# Nanobody design against a JAB domain-containing protein

The target is a JAB domain-containing protein, possibly a single domain of a longer chain. Its site combines an exposed loop with neighboring helices, and mixes hydrophobic and charged side chains.

Target sequence: MWKQEAEKHFQGCKPAEGCGLLAEKDGKEFFWPCKNLASHLDVEITFAIDPLDYAACEDSGAEVLAVIHSHVEGGAEPSEADKKNCRIFMLDWYIYSIQDDNWHYMETELC

Starting nanobody (VHH): EVQLVESGGGLVQAGGSLRLSCVASGITHELLFQAWYRQPPGNERDWVATILDDDTIYADSVKGRFTVSRDNAKNTLYLQMNSLEPEDTATYYCWDMRANIWGQGTLVTVSS

Folding the sequences together gives this model.
């Protein structure tokens, strides 16, 4: 359910990588779409969640379970930058490959 | 309780420089994911810059003029603002991800 919502969001973000959060409130998981501040490719970082979107998710009373982002080209395998971001956020991580139409999952403890 | 306190704002002429500070106190976490926002008078709060560990990213309107840095020994986030323009007039806020808190803000006024 949340994966279908995330995929729709990521399609709309092309050609940039999309991002968002997996959140939970009142026993229900849902996708929280976020703006990617790195949608312009003039830096090494290919995505950066807008802090306002992150803050709004938590302020709504939801618990953030994971970060989610897309790869437009290539597979769902995490890059070294993705692994570093996983360590920084200290959250579980999902990557969707638009090209391959598949997902990769990382637990925060394994980053 | 984590608290953030911004300082360094003031009145400056166009073309001038200021350095803002954001001091964190009561921290129980690493200060890795932080951001600067600004709120121009009568307008919505706009993103200025983000620091993720040692990586920085800037809004297009400030890129090349503003620099974010952090002194971990002092738990202080800095915003060096150069070549200031009247459009940079705003209250500047810092934000910390882990605590999900904002400072109270520091006013910057750029006169022509």
């Amino acid at each position: 359910m949340w994966k279908q919502e995330a995929e729709k969001h990521f399609q709309g973000c092309k050609p940039a990588e999309g991002c968002g959060l997996l959140a939970e409130k009142d026993g229900k998981e849902f996708f929280w779409p976020c703006k990617n501040l790195a949608s312009h490719l003039d830096v090494e970082i290919t995505f950066a969640i807008d802090p306002l979107d992150y803050a709004a998710c938590e302020d709504s009373g939801a618990e953030v379970l994971a970060v989610i982002h897309s790869h437009v080209e290539g597979g769902a395998e995490p890059s070294e930058a993705d692994k570093k971001n996983c360590r920084i956020f200290m959250l579980d991580w999902y990557i969707y490959s638009i090209q391959d139409d598949n997902w990769h999952y990382m637990e925060t403890e394994l980053c | 309780e984590v608290q953030l306190v911004e300082s360094g704002g003031g009145l400056v002429q166009a073309g001038g420089s200021l350095r803002l500070s954001c001091v964190a106190s009561g921290i129980t976490h690493e200060l890795l994911f932080q951001a600067w926002y600004r709120q121009p008078p009568g307008n919505e709060r706009d993103w200025v810059a983000t620091i993720l560990d040692d990586d920085t990213i800037y809004a297009d309107s400030v890129k090349g003029r503003f620099t974010v840095s952090r002194d971990n020994a002092k738990n202080t986030l800095y915003l060096q603002m150069n070549s200031l323009e009247p459009e940079d007039t705003a209250t500047y806020y810092c934000w910390d991800m882990r605590a999900n808190i904002w400072g109270q803000g520091t006013l910057v006024t750029v006169s022509s």

Numbering is sequential along each chain, with no antibody scheme. All structures and binding effects here come from computation and would need experiments to confirm them.

At the start, the binder's F33, Y37, W95 and M97 cover a patch formed by the target's P51, L52, Y54 and F89, while binder D53 and D55 form salt bridges with target K84. Each round mutates the binder and is compared with the parent sequence, the best design up to that point.

## Round 1: L32V + T50V

With L32V + T50V, the nanobody is predicted to bind more tightly. In CDR1, V32 keeps leucine's contact with target I88. In CDR2, T50 only grazes target L37 and P51, whereas V50 packs against P51. Replacing a hydroxyl with a methyl plausibly suits that nonpolar ring, though the pair is tested together. Both mutations are kept.

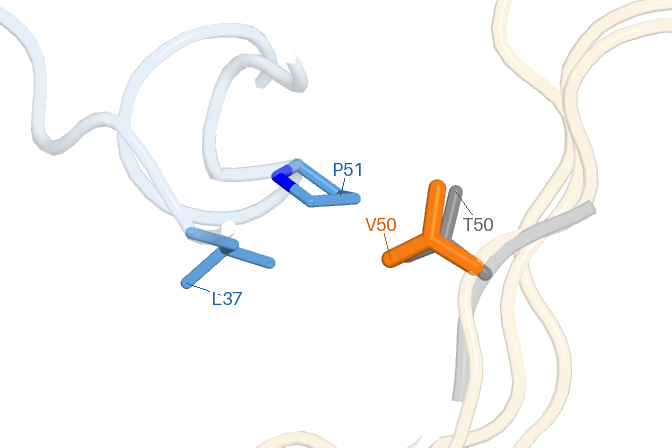
T50V beside target L37 and P51, with the old side chain gray, the new one orange and target residues blue. Dashes in these pictures mark polar contacts in a single prediction; the text counts only contacts that most of the models share.

## Round 2: E30R + L52W + T56I + R98Y

Predicted affinity increases with E30R + L52W + T56I + R98Y. Binder L52 touches target A48, I88 and F89; the broader tryptophan leaves I88 and spreads over I45, F47, A48, I49, F89 and W93. Nearby, binder V32 gains target F89, F33 gains I49, and D54 pairs with K84.

R30 brushes target I88, I56 makes no lasting contact, and Y98 gives up arginine's hydrogen bond to the target F89 backbone. This round cannot apportion credit, and all four mutations enter the parent sequence.

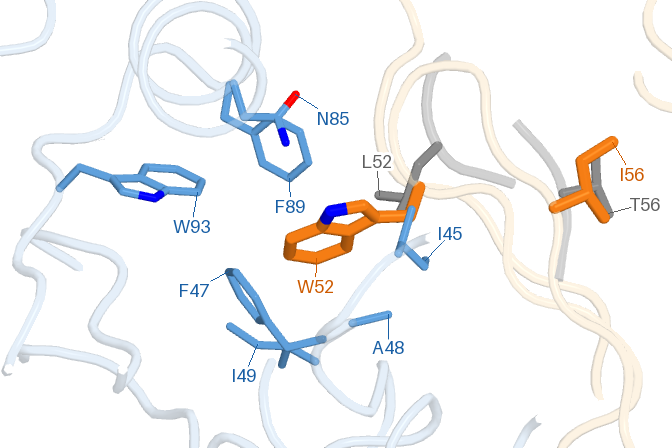
L52W and T56I with target I45, F47, A48, I49, F89 and W93.

## Round 3: F33L + D55E

F33L + D55E is predicted to destabilize the complex greatly. In CDR1, F33 spans target I49, P51, Y54 and F89, but leucine reaches only I88 and F89. E55 rests on target I45 just as aspartate does, so the missing ring is the likelier cause. The pair is dropped.

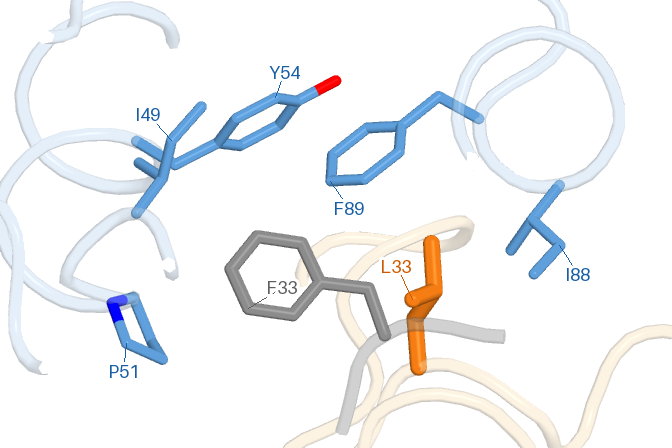
F33L with target I49, P51, Y54, I88 and F89.

## Round 4: V32L

The reversion V32L is predicted to bind far more weakly. Leucine keeps target I88 but loses F89, and neighboring binder F33 slips off target I49 and P51. The longer side chain probably displaces the ring next to it, so valine stays.

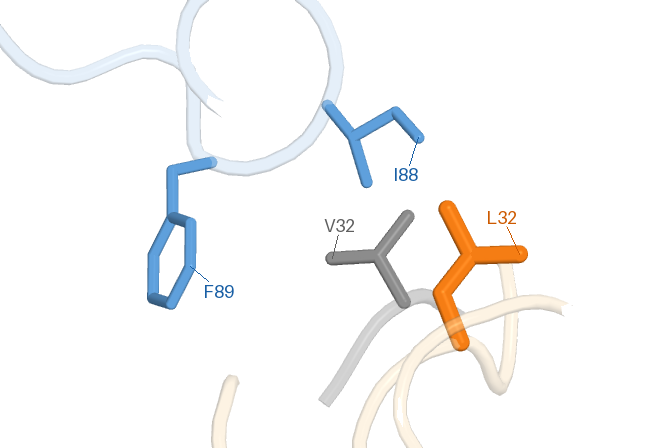
V32L beside target I88 and F89.

## Round 5: W52F

Predicted affinity decreases sharply with W52F. Phenylalanine retains target A48 and F89 but misses I45, F47, I49 and W93, and binder V32 and F33 also lose packing. An aromatic ring alone seems insufficient without tryptophan's reach. W52 remains.

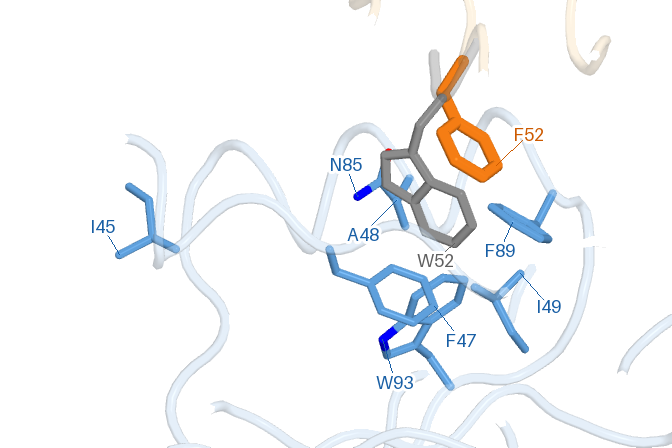
W52F among target I45, F47, A48, I49, F89 and W93.

## Round 6: D53V + D54Y

The D53V + D54Y variant is predicted to bind more weakly. Both CDR2 salt bridges to target K84 give way to packing, with V53 on target N85 and I88 and the new tyrosine on K84 and I88. Lost charge pairing or added bulk could be responsible. Neither mutation is kept.

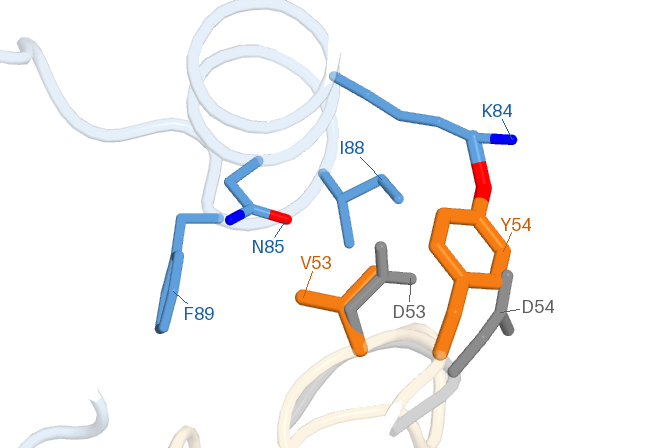
D53V and D54Y near target K84, N85, I88 and F89.

## Round 7: D53R + D55N

For D53R + D55N, predicted affinity decreases steeply. In the parent sequence, D53 pairs with target K84 and D55 lies against I45, but the variant's placement is too uncertain to assign contacts. A large positive side chain near the lysine may be unwelcome. The pair is discarded.

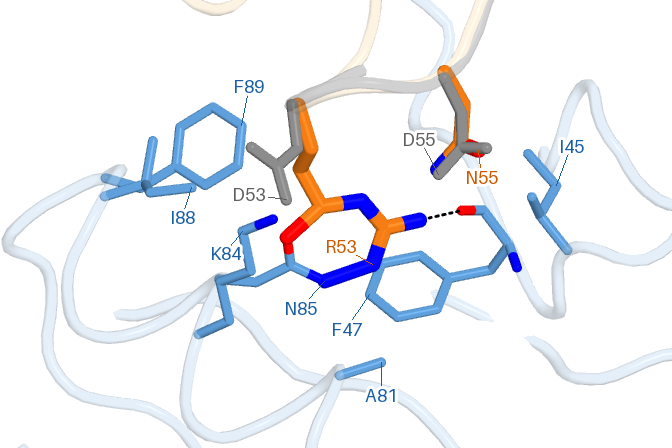
D53R and D55N with target I45, K84, N85 and I88.

## Round 8: D53W

D53W is predicted to be strongly destabilizing for the complex. Tryptophan still touches target I88 but cannot form aspartate's salt bridge to K84, and binder W52 loses target I45. Crowding or the missing charge could explain this. The parent sequence is unchanged.

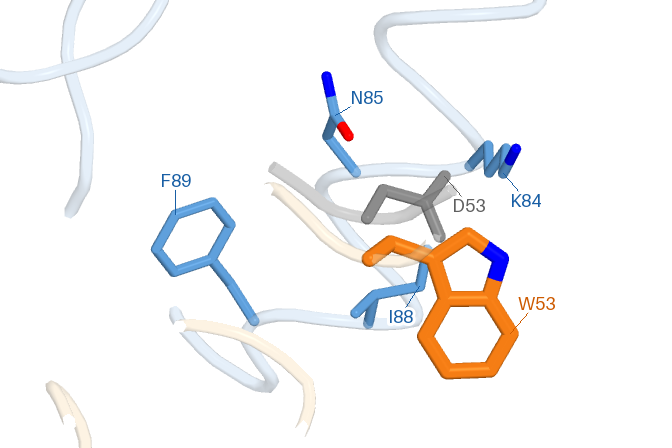
D53W beside target K84, N85, I88 and F89.

## Round 9: W52L

With W52L, the binder is predicted to bind more weakly. Like phenylalanine, leucine covers only target A48 and F89, which supports a contribution from tryptophan to the gain in round 2. The contacts do not explain why leucine costs less than phenylalanine. W52 is retained.

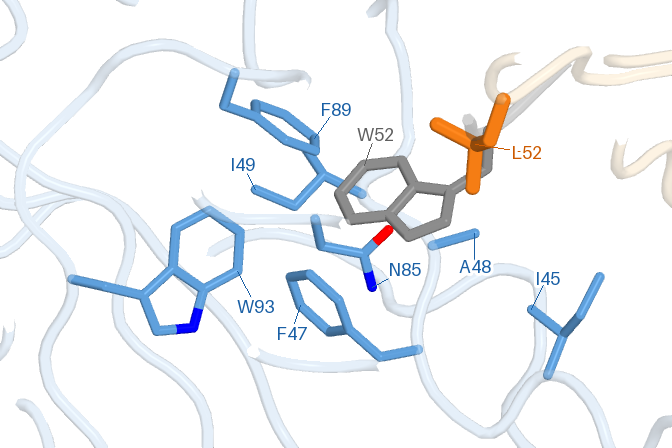
W52L among target I45, F47, A48, I49, F89 and W93.

## Round 10: D53G

D53G is predicted to stabilize the complex. Glycine gives up the salt bridge to target K84 and only skims N85, I88 and F89, but binder W52 gains a hydrogen bond to the target F47 backbone. Extra room or flexibility may let the tryptophan settle. This also suggests that bulk, more than lost charge, is the problem with the other replacements here. G53 joins the parent sequence.

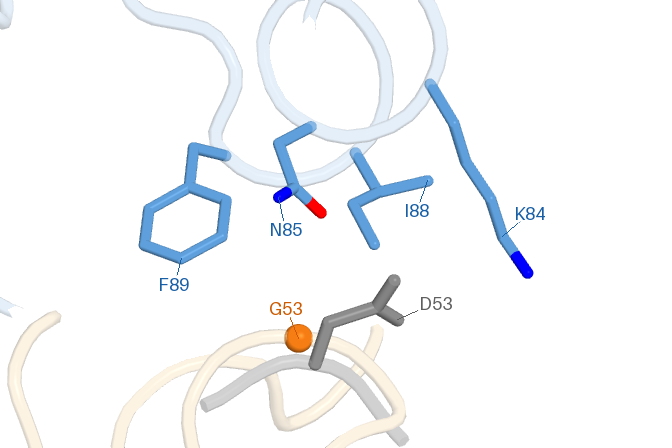
D53G near target K84, N85, I88 and F89.

## Round 11: R30E + W52L

R30E + W52L is predicted to bind much more weakly. Glutamate removes a positive charge near target K84, but also arginine's packing on I88. Leucine forfeits the hydrogen bond to target F47 and again touches just A48 and F89. The loss is consistent with round 9, leaving the share of R30E unclear. Both are rejected.

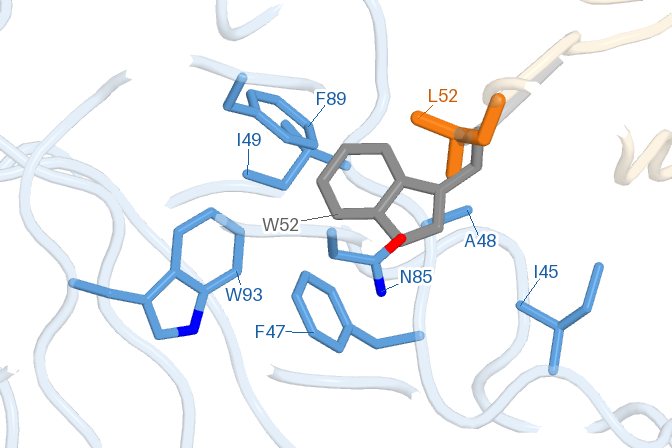
W52L with target F47, A48, I49, F89 and W93.

## Round 12: V50Y + W52V + G53D + W95F

A large decrease in predicted affinity follows V50Y + W52V + G53D + W95F. Y50 adds target L37 and A48 to its P51 contact, but V52 trades all of tryptophan's contacts for I88, which D53 also touches. In CDR3, F95 holds target P51 and loses Y54. Shrinking both tryptophans probably outweighs the added packing, though no mutation is isolated. None is carried forward.

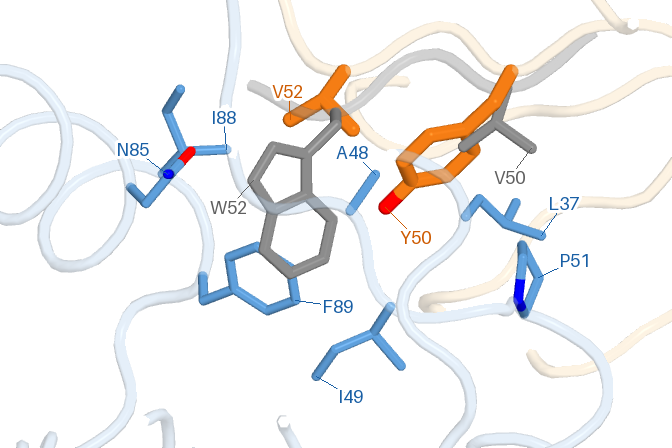
W52V and V50Y with target L37, A48, I49, P51, I88 and F89.

## Round 13: R30N + D54H

Predicted affinity is essentially unchanged by R30N + D54H. N30 leaves target I88 and removes the like charge near K84, while H54 replaces the K84 salt bridge with packing on K84 and I88. Either both positions are tolerant or the effects cancel. The parent sequence stands.

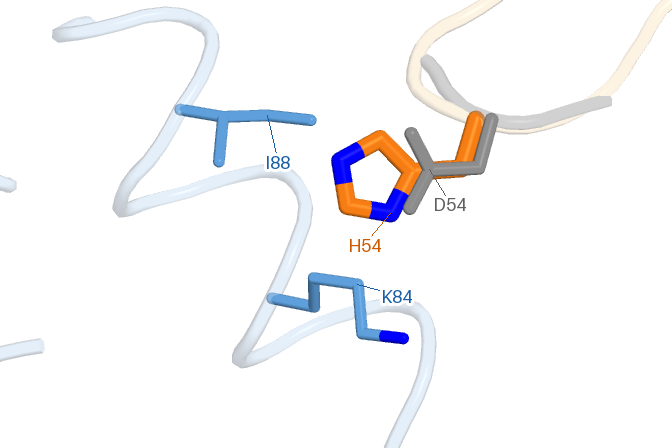
D54H beside target K84 and I88.

## Round 14: W95Y

W95Y is predicted to destabilize the complex. Tyrosine keeps target P51 but exchanges Y54 for A55, and binder N100 loses its hydrogen bond to target E58. The larger indole appears better at bridging the proline and tyrosine of this helix, so W95 stays.

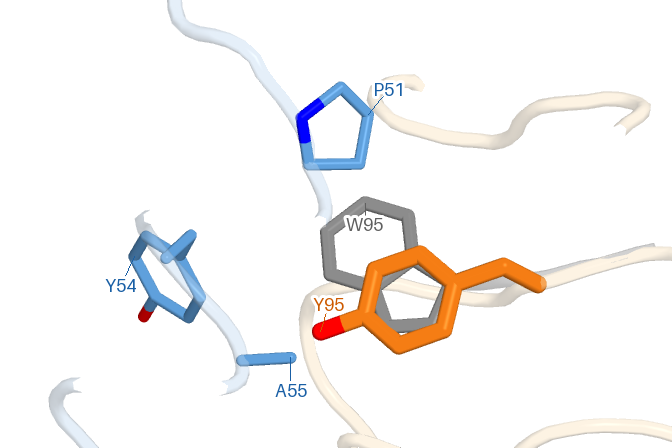
W95Y against target P51, Y54 and A55.

## Round 15: L31P + A99S

The L31P + A99S variant is predicted to bind more tightly. Neither position, in CDR1 and CDR3 respectively, touches the target consistently before or after, so contacts do not explain the gain. Proline might stiffen CDR1, but that is conjecture. Both mutations are adopted.

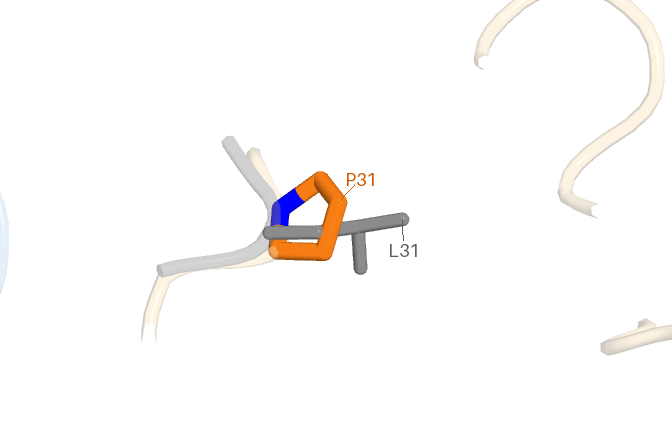
L31P, with no target residue close enough to be drawn.

## Round 16: F33I

Predicted affinity decreases greatly with F33I. Isoleucine holds target F89 but loses I49, P51 and Y54, and binder W52 leaves target W93. Echoing F33L, this suggests that a branched aliphatic side chain cannot span the patch as the flat ring does. F33 is kept.

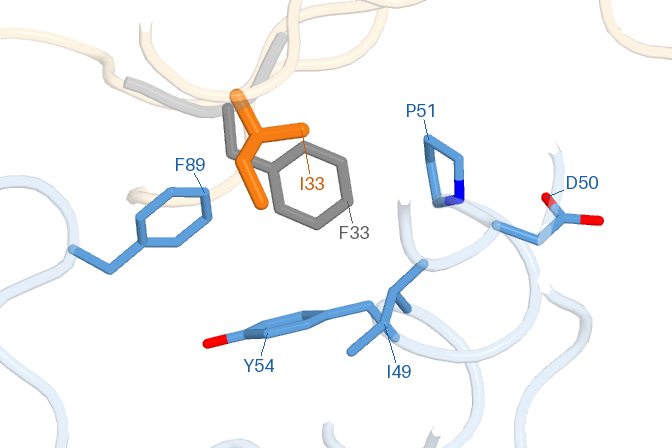
F33I with target I49, D50, P51, Y54 and F89.

## Round 17: A35P + M97V

With A35P + M97V, the nanobody is predicted to bind more weakly. P35 touches target P51 as alanine does, while V97 keeps Y54 but swaps methionine's F89 contact for P51. Binder Y37 loses its hydrogen bonds to target D50 and the L52 backbone, perhaps because proline distorts the strand. The pair is not retained.

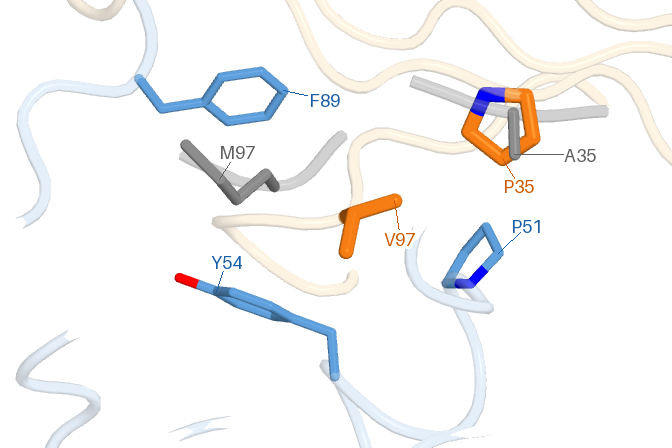
M97V and A35P near target P51, Y54 and F89.

## Final design

The best design comes from round 15 and carries E30R + L31P + L32V + T50V + L52W + D53G + T56I + R98Y + A99S. It is predicted to bind far more tightly than the starting nanobody, with a confidently modelled interface.

Final sequence: EVQLVESGGGLVQAGGSLRLSCVASGITHRPVFQAWYRQPPGNERDWVAVIWGDDIIYADSVKGRFTVSRDNAKNTLYLQMNSLEPEDTATYYCWDMYSNIWGQGTLVTVSS

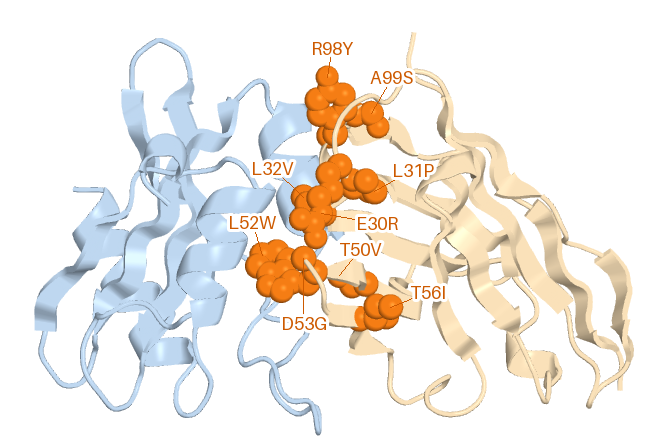
The final complex, with the target pale blue, the binder pale orange and side chains that differ from the start as orange spheres.

## What this target wants from a binder

The predictions favor broad aromatic side chains on the target's hydrophobic surface. Binder W52 covers target F47, A48, I49, F89 and W93 and hydrogen-bonds to the F47 backbone. F33 spans target I49, P51, Y54 and F89, and W95 bridges P51 and Y54. Beside these rings, small residues are preferred: valine at binder position 32, against target I88 and F89, and glycine at 53.

The favored design also places binder A35 and V50 on target P51, M97 on Y54 and F89, and Y37 in hydrogen bonds with target D50 and the L52 backbone, although none of these is tested alone. Salt bridges to target K84 appear less important than a close fit.

The predictions argue against smaller side chains at binder positions 33, 52 and 95, leucine at 32, and bulky residues at 53.